Side-chain swaps in a nanobody designed against a GNAT family acetyltransferase

The target was a GNAT family acetyltransferase from Bacillota, possibly a single domain of it: MNELFIPTLHTFAMNNLFTGSCGAFRFRAEPKVVMATPKEVDFAQSTIVAEFWHGPFCYEKSEMEGKEIFPMTEEGRLAMKAWLESKV

The starting nanobody, numbered sequentially along its chain, was: QVQLQESGGGLVQPGGSLRLSCAASGSISSRIVYGWYRQAPGKQREPVAISFSDGGTYYAEPVKGRFTISRDNAQNKVYLQMNSLKPEDTAVYYCWLYEINVRELSWGQGTQVTVSS

Predicted complex (target, then binder):
Amino acid sequence: MNELFIPTLHTFAMNNLFTGSCGAFRFRAEPKVVMATPKEVDFAQSTIVAEFWHGPFCYEKSEMEGKEIFPMTEEGRLAMKAWLESKV
Amino acid sequence: QVQLQESGGGLVQPGGSLRLSCAASGSISSRIVYGWYRQAPGKQREPVAISFSDGGTYYAEPVKGRFTISRDNAQNKVYLQMNSLKPEDTAVYYCWLYEINVRELSWGQGTQVTVSS
């Protein structure tokens, strides 16, 4: 099964980095949050940067096999999920 | 700013085929993700097929082997060939475009696909 767990859009909007895996496949999804006001995210300017590699080492000790940028919207999050799943 | 217009929707019987087209107008940058999303009544919008900038494609599990996404970069169009249509494919289909380098997102207005006997 190639379906990956990806956290909610809210998780990324709160500036939370996520790393995950599926067997040897590993990925890192890092939000780049831009604030429209001190209290509200500018989703139009915010992105999620996704990177992937195949194990066994962590991000810091591995060479990334691919990198791509997605918009911080629900549809962008789903496109990111689809992209990562296509690389498993 | 890019504007997107879908066409090719309609009413078709189960087992039939439709080809959706999406024309992108305006100044378009180099790294583009095209996507087809759909929304059935009472459901959340979901991805159907995506053409990534690196040449890869994604198909949702219910449509694998039946739908094909393709693009014509010279005409700035993306297509969705839908074969062996089922009632479960009934939805509004939306074209979606993300210009990675300028971080600009565009949506079409949607085209209705209805699969019914």
């Amino acid at each position: 099964m190639n379906e990956l767990f990806i956290p909610t859009l809210h998780t990324f909007a709160m500036n939370n980095l996520f790393t995950g895996s599926c067997g040897a496949f590993r990925f890192r999804a890092e939000p780049k949050v831009v604030m429209a006001t001190p209290k509200e995210v500018d989703f139009a300017q915010s992105t999620i940067v996704a990177e992937f590699w195949h194990g066994p080492f962590c991000y810091e000790k591995s060479e990334m096999e691919g990198k791509e940028i997605f918009p911080m919207t629900e549809e962008g999050r789903l496109a990111m999920k689809a992209w990562l799943e296509s690389k498993v | 700013q890019v504007q997107l217009q879908e066409s090719g929707g309609g009413l078709v019987q189960p087992g039939g085929s439709l080809r959706l087209s999406c024309a992108a107008s305006g100044s378009i940058s180099s790294r583009i993700v095209y996507g087809w999303y759909r929304q059935a009544p009472g459901k959340q919008r979901e991805p159907v097929a995506i053409s990534f900038s690196d040449g890869g494609t994604y198909y949702a599990e219910p449509v694998k082997g039946r739908f094909t996404i393709s693009r014509d970069n010279a005409q700035n169009k993306v297509y969705l060939q839908m074969n062996s249509l089922k009632p479960e494919d009934t939805a509004v289909y939306y074209c979606w475009l993300y210009e990675i380098n300028v971080r600009e997102l565009s949506w079409g207005q949607g085209t209705q696909v209805t699969v019914s006997s």

All structures and effects on binding described here were computed, and none has been tested by experiment.

The first mutant, S53->D/Y58->H, sharply reduced predicted binding relative to the parent sequence, and no reliable complex could be modeled. Both swaps lay in the binder's CDR2, where S53 had grazed the target's E68 and Y58 had rested on its A82. Aspartate may have been repelled by E68, and histidine offers less ring surface than tyrosine, but the two effects could not be separated.

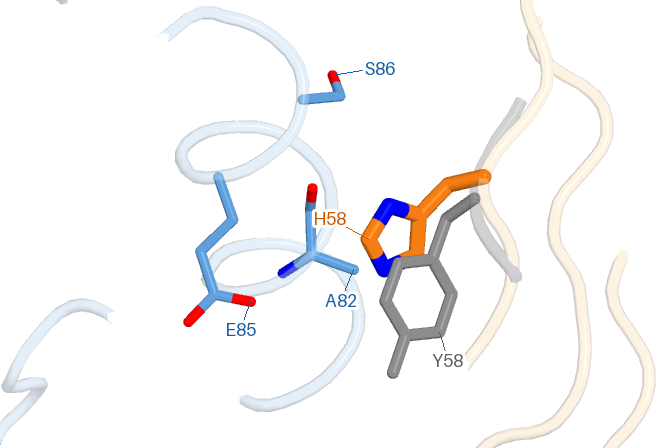
Y58->H overlaid on the parent pose near target A82, E85 and S86, with the old side chain gray, the new one orange and target residues blue. These views use one predicted model apiece and draw its polar contacts as dashes; the text follows the consensus of the predictions, so the two can differ.

With Y58->D/Y98->V, predicted binding also fell steeply, and the docking became uncertain. Y98, in the binder's CDR3, had lain against target F70 and P71. The mutant thus lost two aromatic rings from nonpolar patches, which a charged aspartate and a short valine would probably cover poorly.

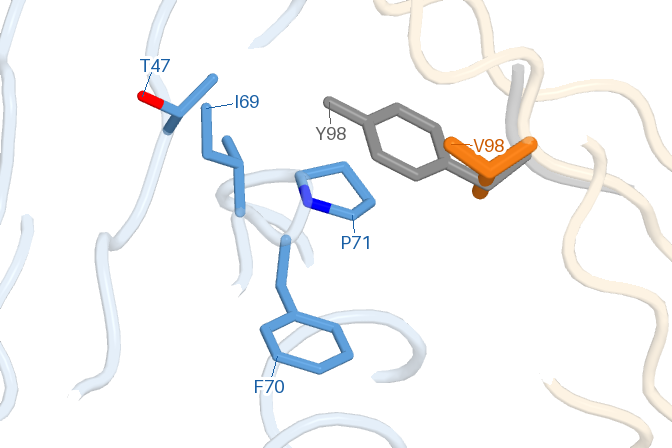
Y98->V overlaid on the parent pose, with target T47, I69, F70 and P71.

S53->L alone greatly reduced predicted binding, leaving no dependable pose. Serine's faint contact with target E68 hardly explained so large a loss. Possibly leucine crowded the carboxylate without offering it a polar partner.

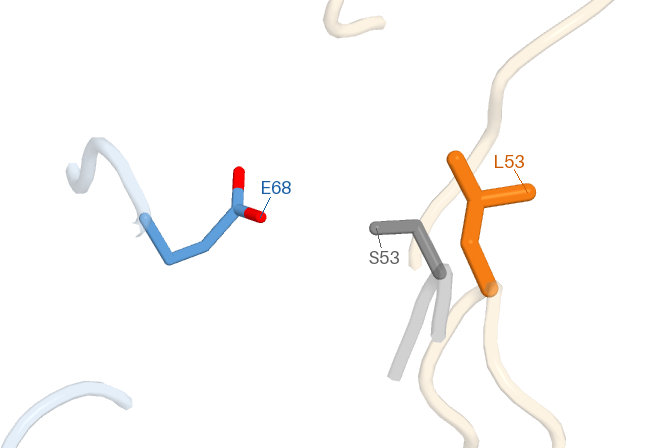
S53->L overlaid on the parent pose beside target E68.

F52->I/I100->K brought a large reduction in predicted binding and no convincing complex. The binder's F52, in CDR2, had spanned target F70, A82 and W83, linking a strand to a helix, while I100 in CDR3 had leaned on E68 and I69. A branched isoleucine might not fill the space of that flat ring, although the lysine could have contributed too.

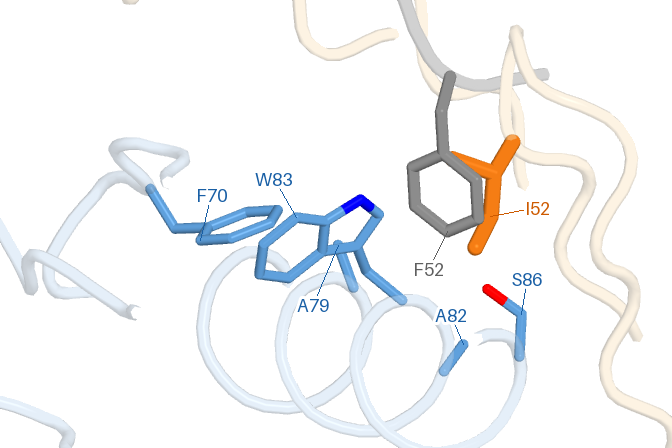
F52->I among target F70, A79, A82, W83 and S86.

The single swap I50->A left predicted binding much reduced, with the nanobody's placement unresolved. I50, in CDR2, had met A79 on the target helix. Since a target alanine offers only a methyl group, the binder presumably had to supply the bulk, and a second alanine could not reach across.

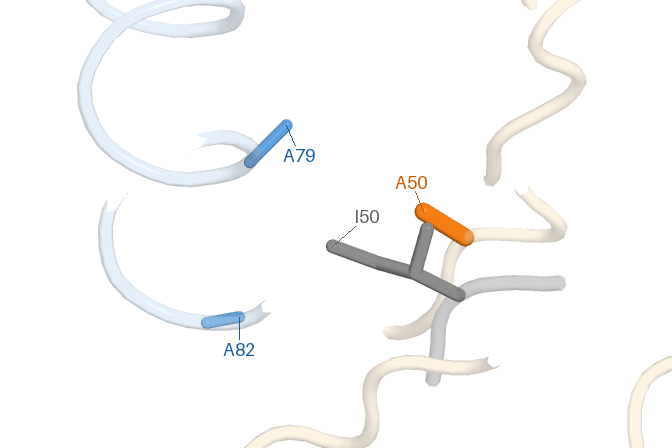
I50->A opposite target A79 and A82.

For I50->V/Y58->V, predicted binding was again strongly reduced and the pose unreliable. Both swaps kept nonpolar side chains but shortened those that had covered target A79 and A82. This suggested that reach and shape mattered as well as hydrophobicity, at one or both positions.

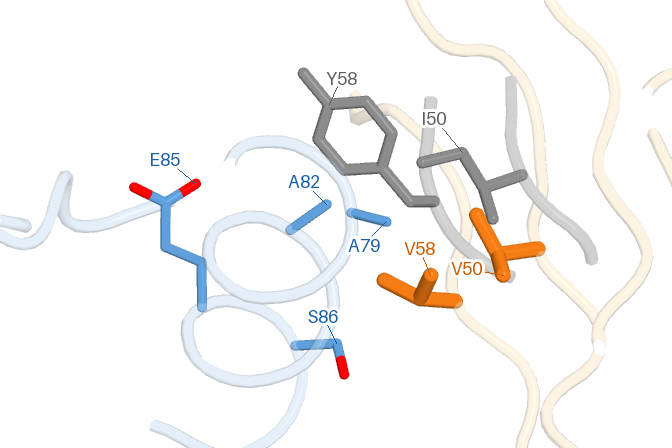
Y58->V and I50->V with target A79, A82, E85 and S86.

F52->H/Y58->T markedly reduced predicted binding, and the model found no settled arrangement. The two original rings had shared target A82, with F52 also touching F70 and W83. Smaller, more polar replacements would likely gain less from burial against this nonpolar surface.

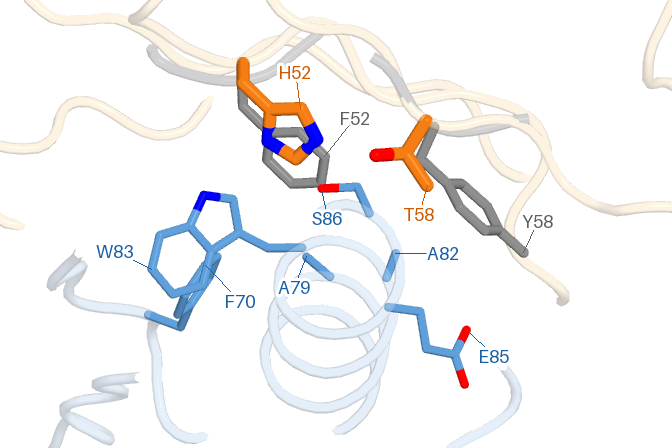
F52->H and Y58->T overlaid on the parent pose, with target F70, A79, A82, W83, E85 and S86.

S53->R improved predicted binding, and this mutant became the parent sequence. Where serine had only brushed target E68, arginine lay against it, while the binder's R31 in CDR1 lost its salt bridge to the same glutamate. A long, positively charged side chain apparently suited this acidic neighbor, which would also fit the earlier results with aspartate and leucine.

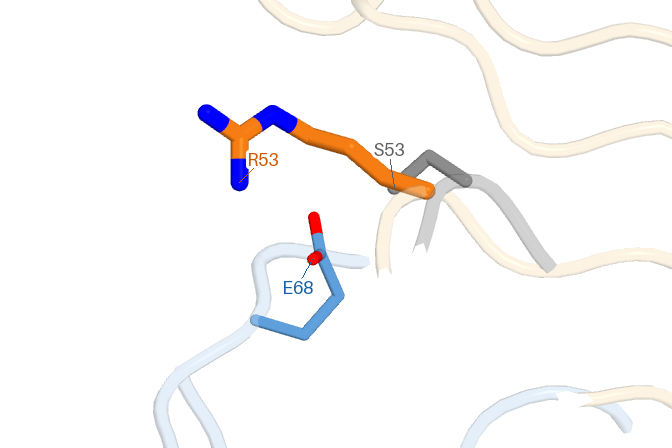
S53->R beside target E68.

With G56->S/I100->T/L105->S, predicted binding improved further, and all three swaps were carried into the parent sequence. In CDR2, S56 formed a hydrogen bond to target K87, where glycine had made no lasting contact. The CDR3 contacts grew lighter: T100 only skimmed E68 and I69, whereas isoleucine had packed against I69, and S105 kept leucine's faint touch on P71 but not on T73. The binder's R103 also lost a hydrogen bond to the backbone of target Q45. The new bond to K87 was a plausible source of the gain, but no mutant isolated it.

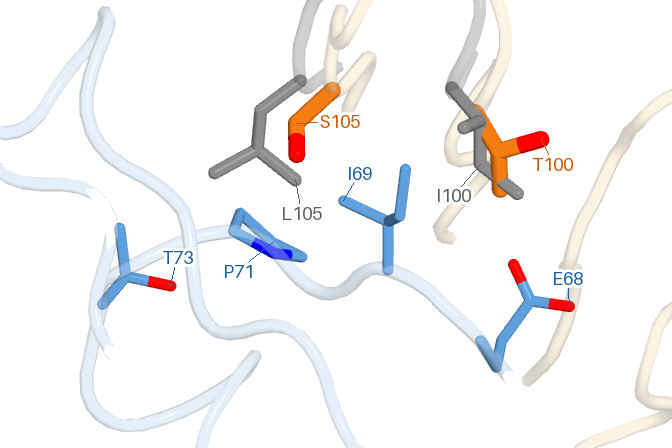
I100->T and L105->S with target E68, I69, P71 and T73.

I50->L/R53->Q/D54->A reduced predicted binding severely. Leucine still reached target A79, but glutamine lost the packing and salt bridge that R53 had by then established with E68. Alanine gave up both D54's hydrogen bond to W83 and its salt bridge to K87. The nanobody shifted, and its F52 came away from target F70. Removing two charge pairs from CDR2 seemed the likeliest cause, though leucine's different shape could have played a part.

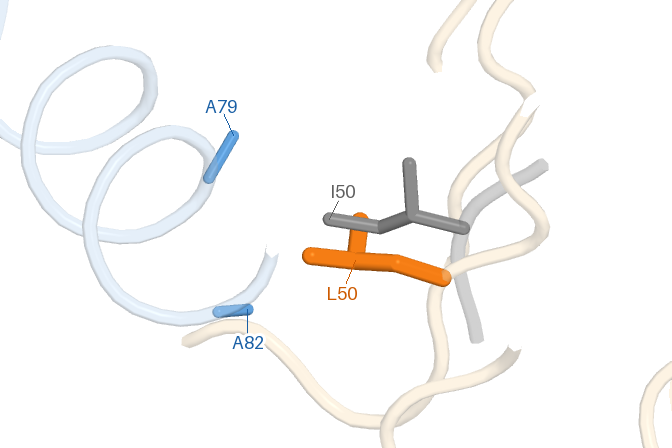
I50->L opposite target A79 and A82.

Predicted binding was heavily reduced by F52->M/D54->F/S56->F, which yielded no trustworthy pose. A flexible methionine replaced the ring that had bridged target F70, A82 and W83, and phenylalanines replaced both polar partners of K87. Added hydrophobic bulk was probably a poor trade beside a lysine, whose charged tip favors oxygen atoms or water.

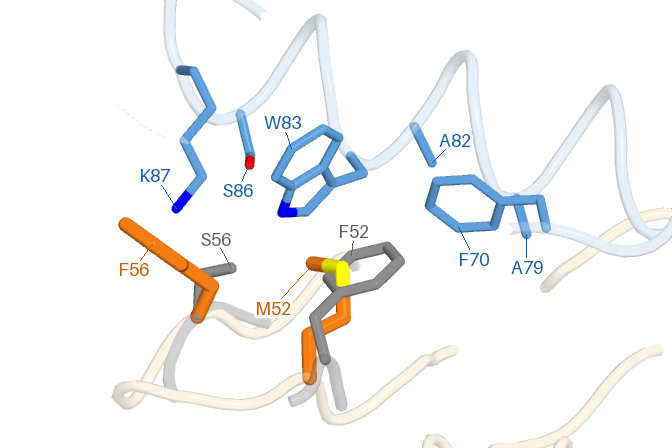
F52->M and S56->F overlaid on the parent pose, with target F70, A79, A82, W83, S86 and K87.

Y98->H on its own caused a large reduction in predicted binding. Histidine nevertheless kept tyrosine's contacts with target F70 and P71 and added a hydrogen bond to the backbone of I69, so the contacts alone did not account for the loss. Perhaps the smaller, more polar ring covered the patch less well, and the extra bond could not compensate.

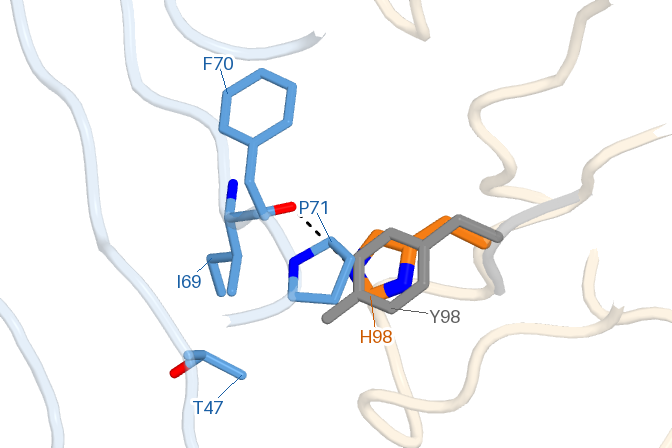
Y98->H against target T47, I69, F70 and P71.

Y98->E likewise left predicted binding far lower, this time without a credible complex. Glutamate offered no ring to lay against target F70 and P71, and burying its charge there would be costly. Together with the histidine result, this pointed to a need for a broad, largely nonpolar face.

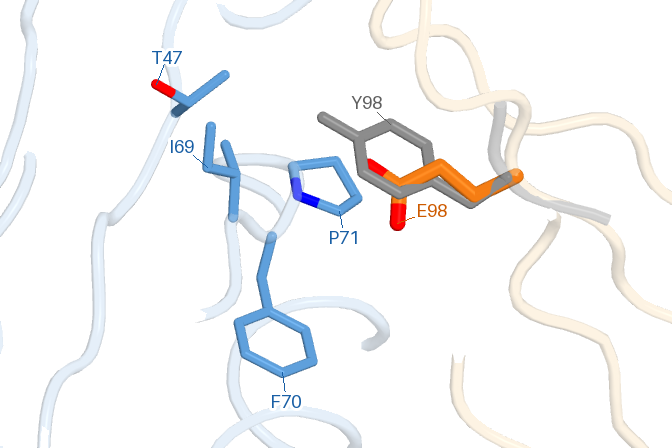
Y98->E with target T47, I69, F70 and P71.

In S56->L/Y98->H, predicted binding was greatly reduced and the pose was indeterminate. Leucine could not replace serine's hydrogen bond to target K87. However, histidine in place of the tyrosine over F70 and P71 had already been damaging alone, so this mutant said little about position 56.

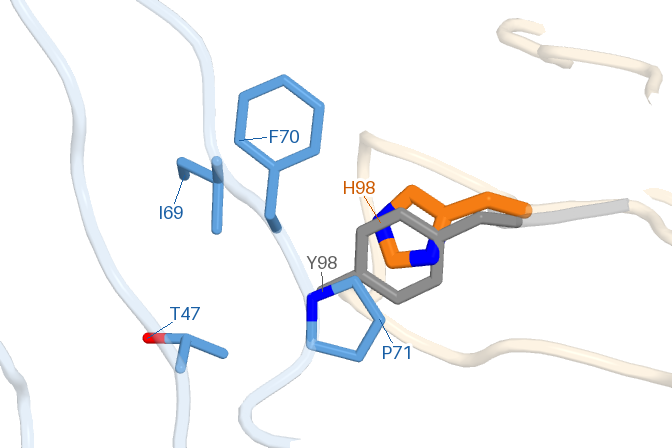
Y98->H overlaid on the parent pose, with target T47, I69, F70 and P71.

D54->S/Y58->R produced a steep drop in predicted binding, with no well-defined docking. Serine lacked the charge with which D54 had paired with target K87, and might not reach W83. Arginine put a positive charge where tyrosine had covered A82, on the helix that also carried K87. Either swap could have been responsible.

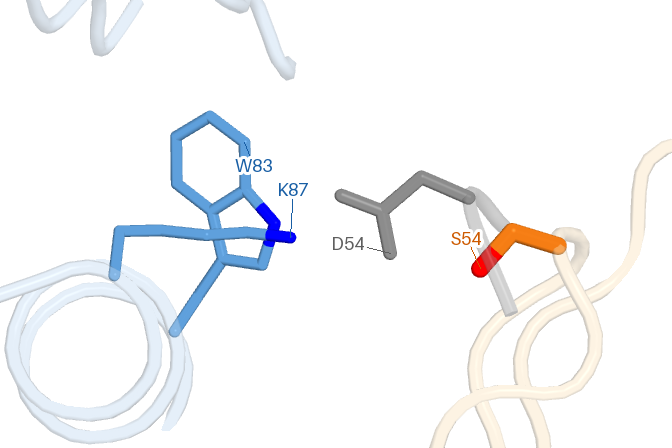
D54->S overlaid on the parent pose beside target W83 and K87.

I32->V/T100->S/V102->R left predicted binding essentially unchanged, and the parent sequence was retained. Binder positions 32 in CDR1 and 102 in CDR3 made no sustained contact before or after, while S100 settled against target I69, which threonine had only skimmed. These positions seemed peripheral enough to tolerate the swaps, even one adding a charge.

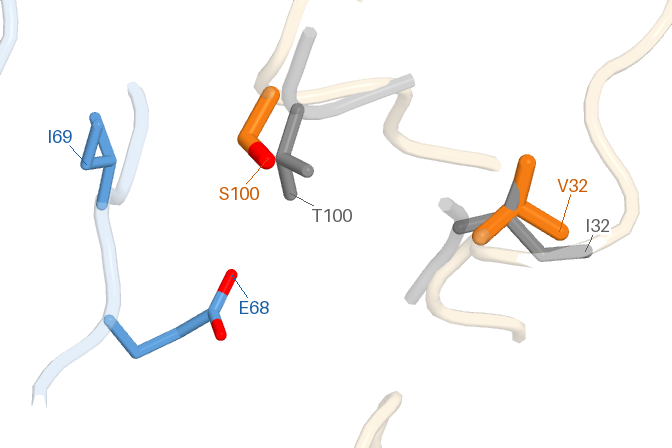
T100->S and I32->V with target E68 and I69.

With Y58->L/W96->L, predicted binding was drastically reduced and the complex could not be placed with confidence. The binder's W96, in CDR3, had stretched between P71 on the target strand and A79 on the helix, and Y58 had covered A82. Leucines preserved the nonpolar character but probably not the breadth of those rings.

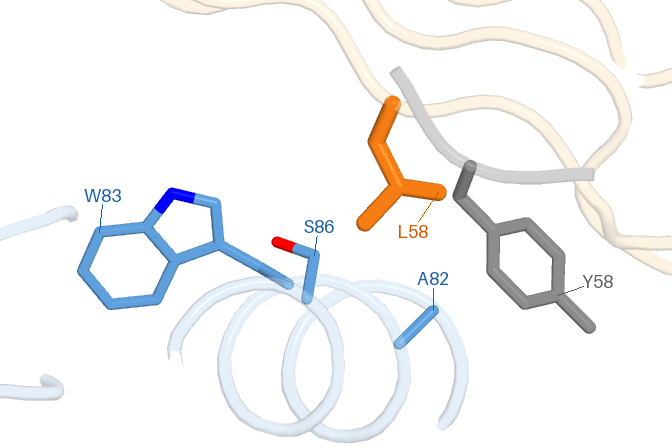
Y58->L near target A82, W83 and S86.

R31->K/V33->I improved predicted binding, and both CDR1 swaps entered the parent sequence. Neither arginine nor lysine at position 31 held a steady contact in this background. Isoleucine, one carbon larger than valine, reached target E68 and F70 where valine had not, and the binder's T100 now pressed against I69. Filling a small gap beside the strand was the natural reading, although I33 was not tested alone.

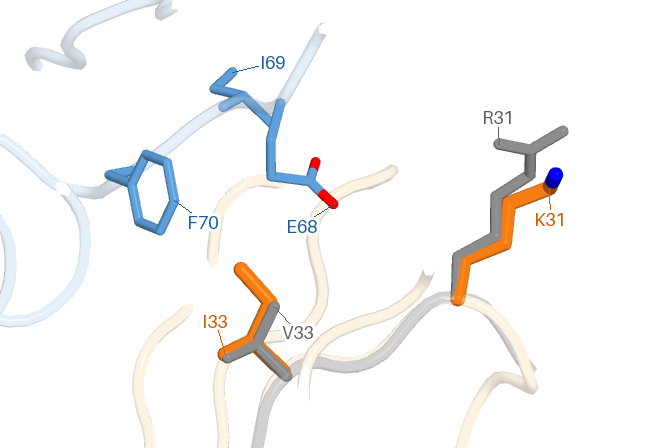
V33->I and R31->K with target E68, I69 and F70.

I50->V/W96->Y/Y98->R reduced predicted binding by a wide margin and gave no reliable pose. It shortened the side chain facing target A79, shrank the ring spanning P71 and A79, and put a charge where Y98 had covered I69, F70 and P71. All three swaps plausibly disturbed the nonpolar center of the interface, and their shares could not be told apart.

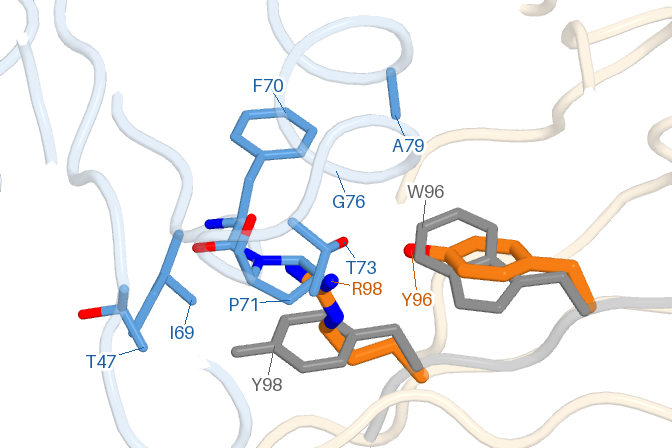
Y98->R and W96->Y overlaid on the parent pose, with target T47, I69, F70, P71, T73, G76 and A79.

The best design overall carried R31->K/V33->I/S53->R/G56->S/I100->T/L105->S, with a confidently modeled interface and predicted binding greatly improved over the start. Its sequence was: QVQLQESGGGLVQPGGSLRLSCAASGSISSKIIYGWYRQAPGKQREPVAISFRDGSTYYAEPVKGRFTISRDNAQNKVYLQMNSLKPEDTAVYYCWLYETNVRESSWGQGTQVTVSS

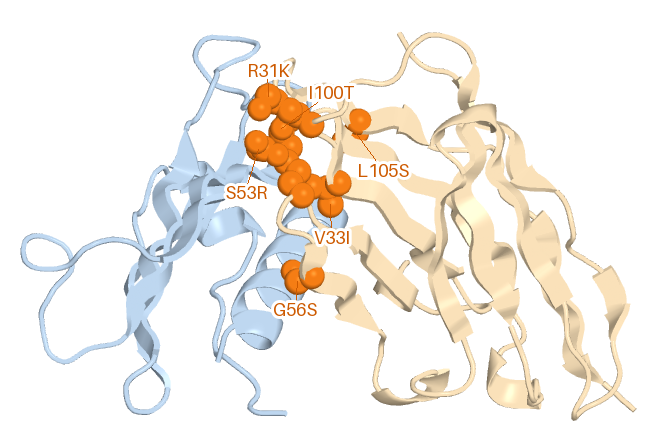
The whole final complex, with the target pale blue, the binder pale orange and side chains that differ from the start shown as orange spheres.

For this target, the predictions favored a binder that covered the nonpolar surface running from I69, F70 and P71 on the strand to A79, A82 and W83 on the helix. That meant keeping I50 and the large rings of F52, Y58, W96 and Y98. Single swaps supported I50 and Y98 directly, while the case for the other three rested on combined swaps. The framework also contributed, with Y37, R45 and W107 around target E75 and P47 on L78, though none of these was varied.

Around that center, the models favored complementary polar groups and close packing: arginine at binder position 53 for target E68, aspartate at 54 for W83 and K87, and probably serine at 56 for K87 and isoleucine at 33 for E68 and F70. Positions 32, 100 and 102 appeared more forgiving. The predictions argued against shrinking or charging the central side chains, placing leucine or probably an acid at 53, and stripping K87 of its polar partners. The modeled gains came from mutants that left the nonpolar center intact and added contacts along its edges.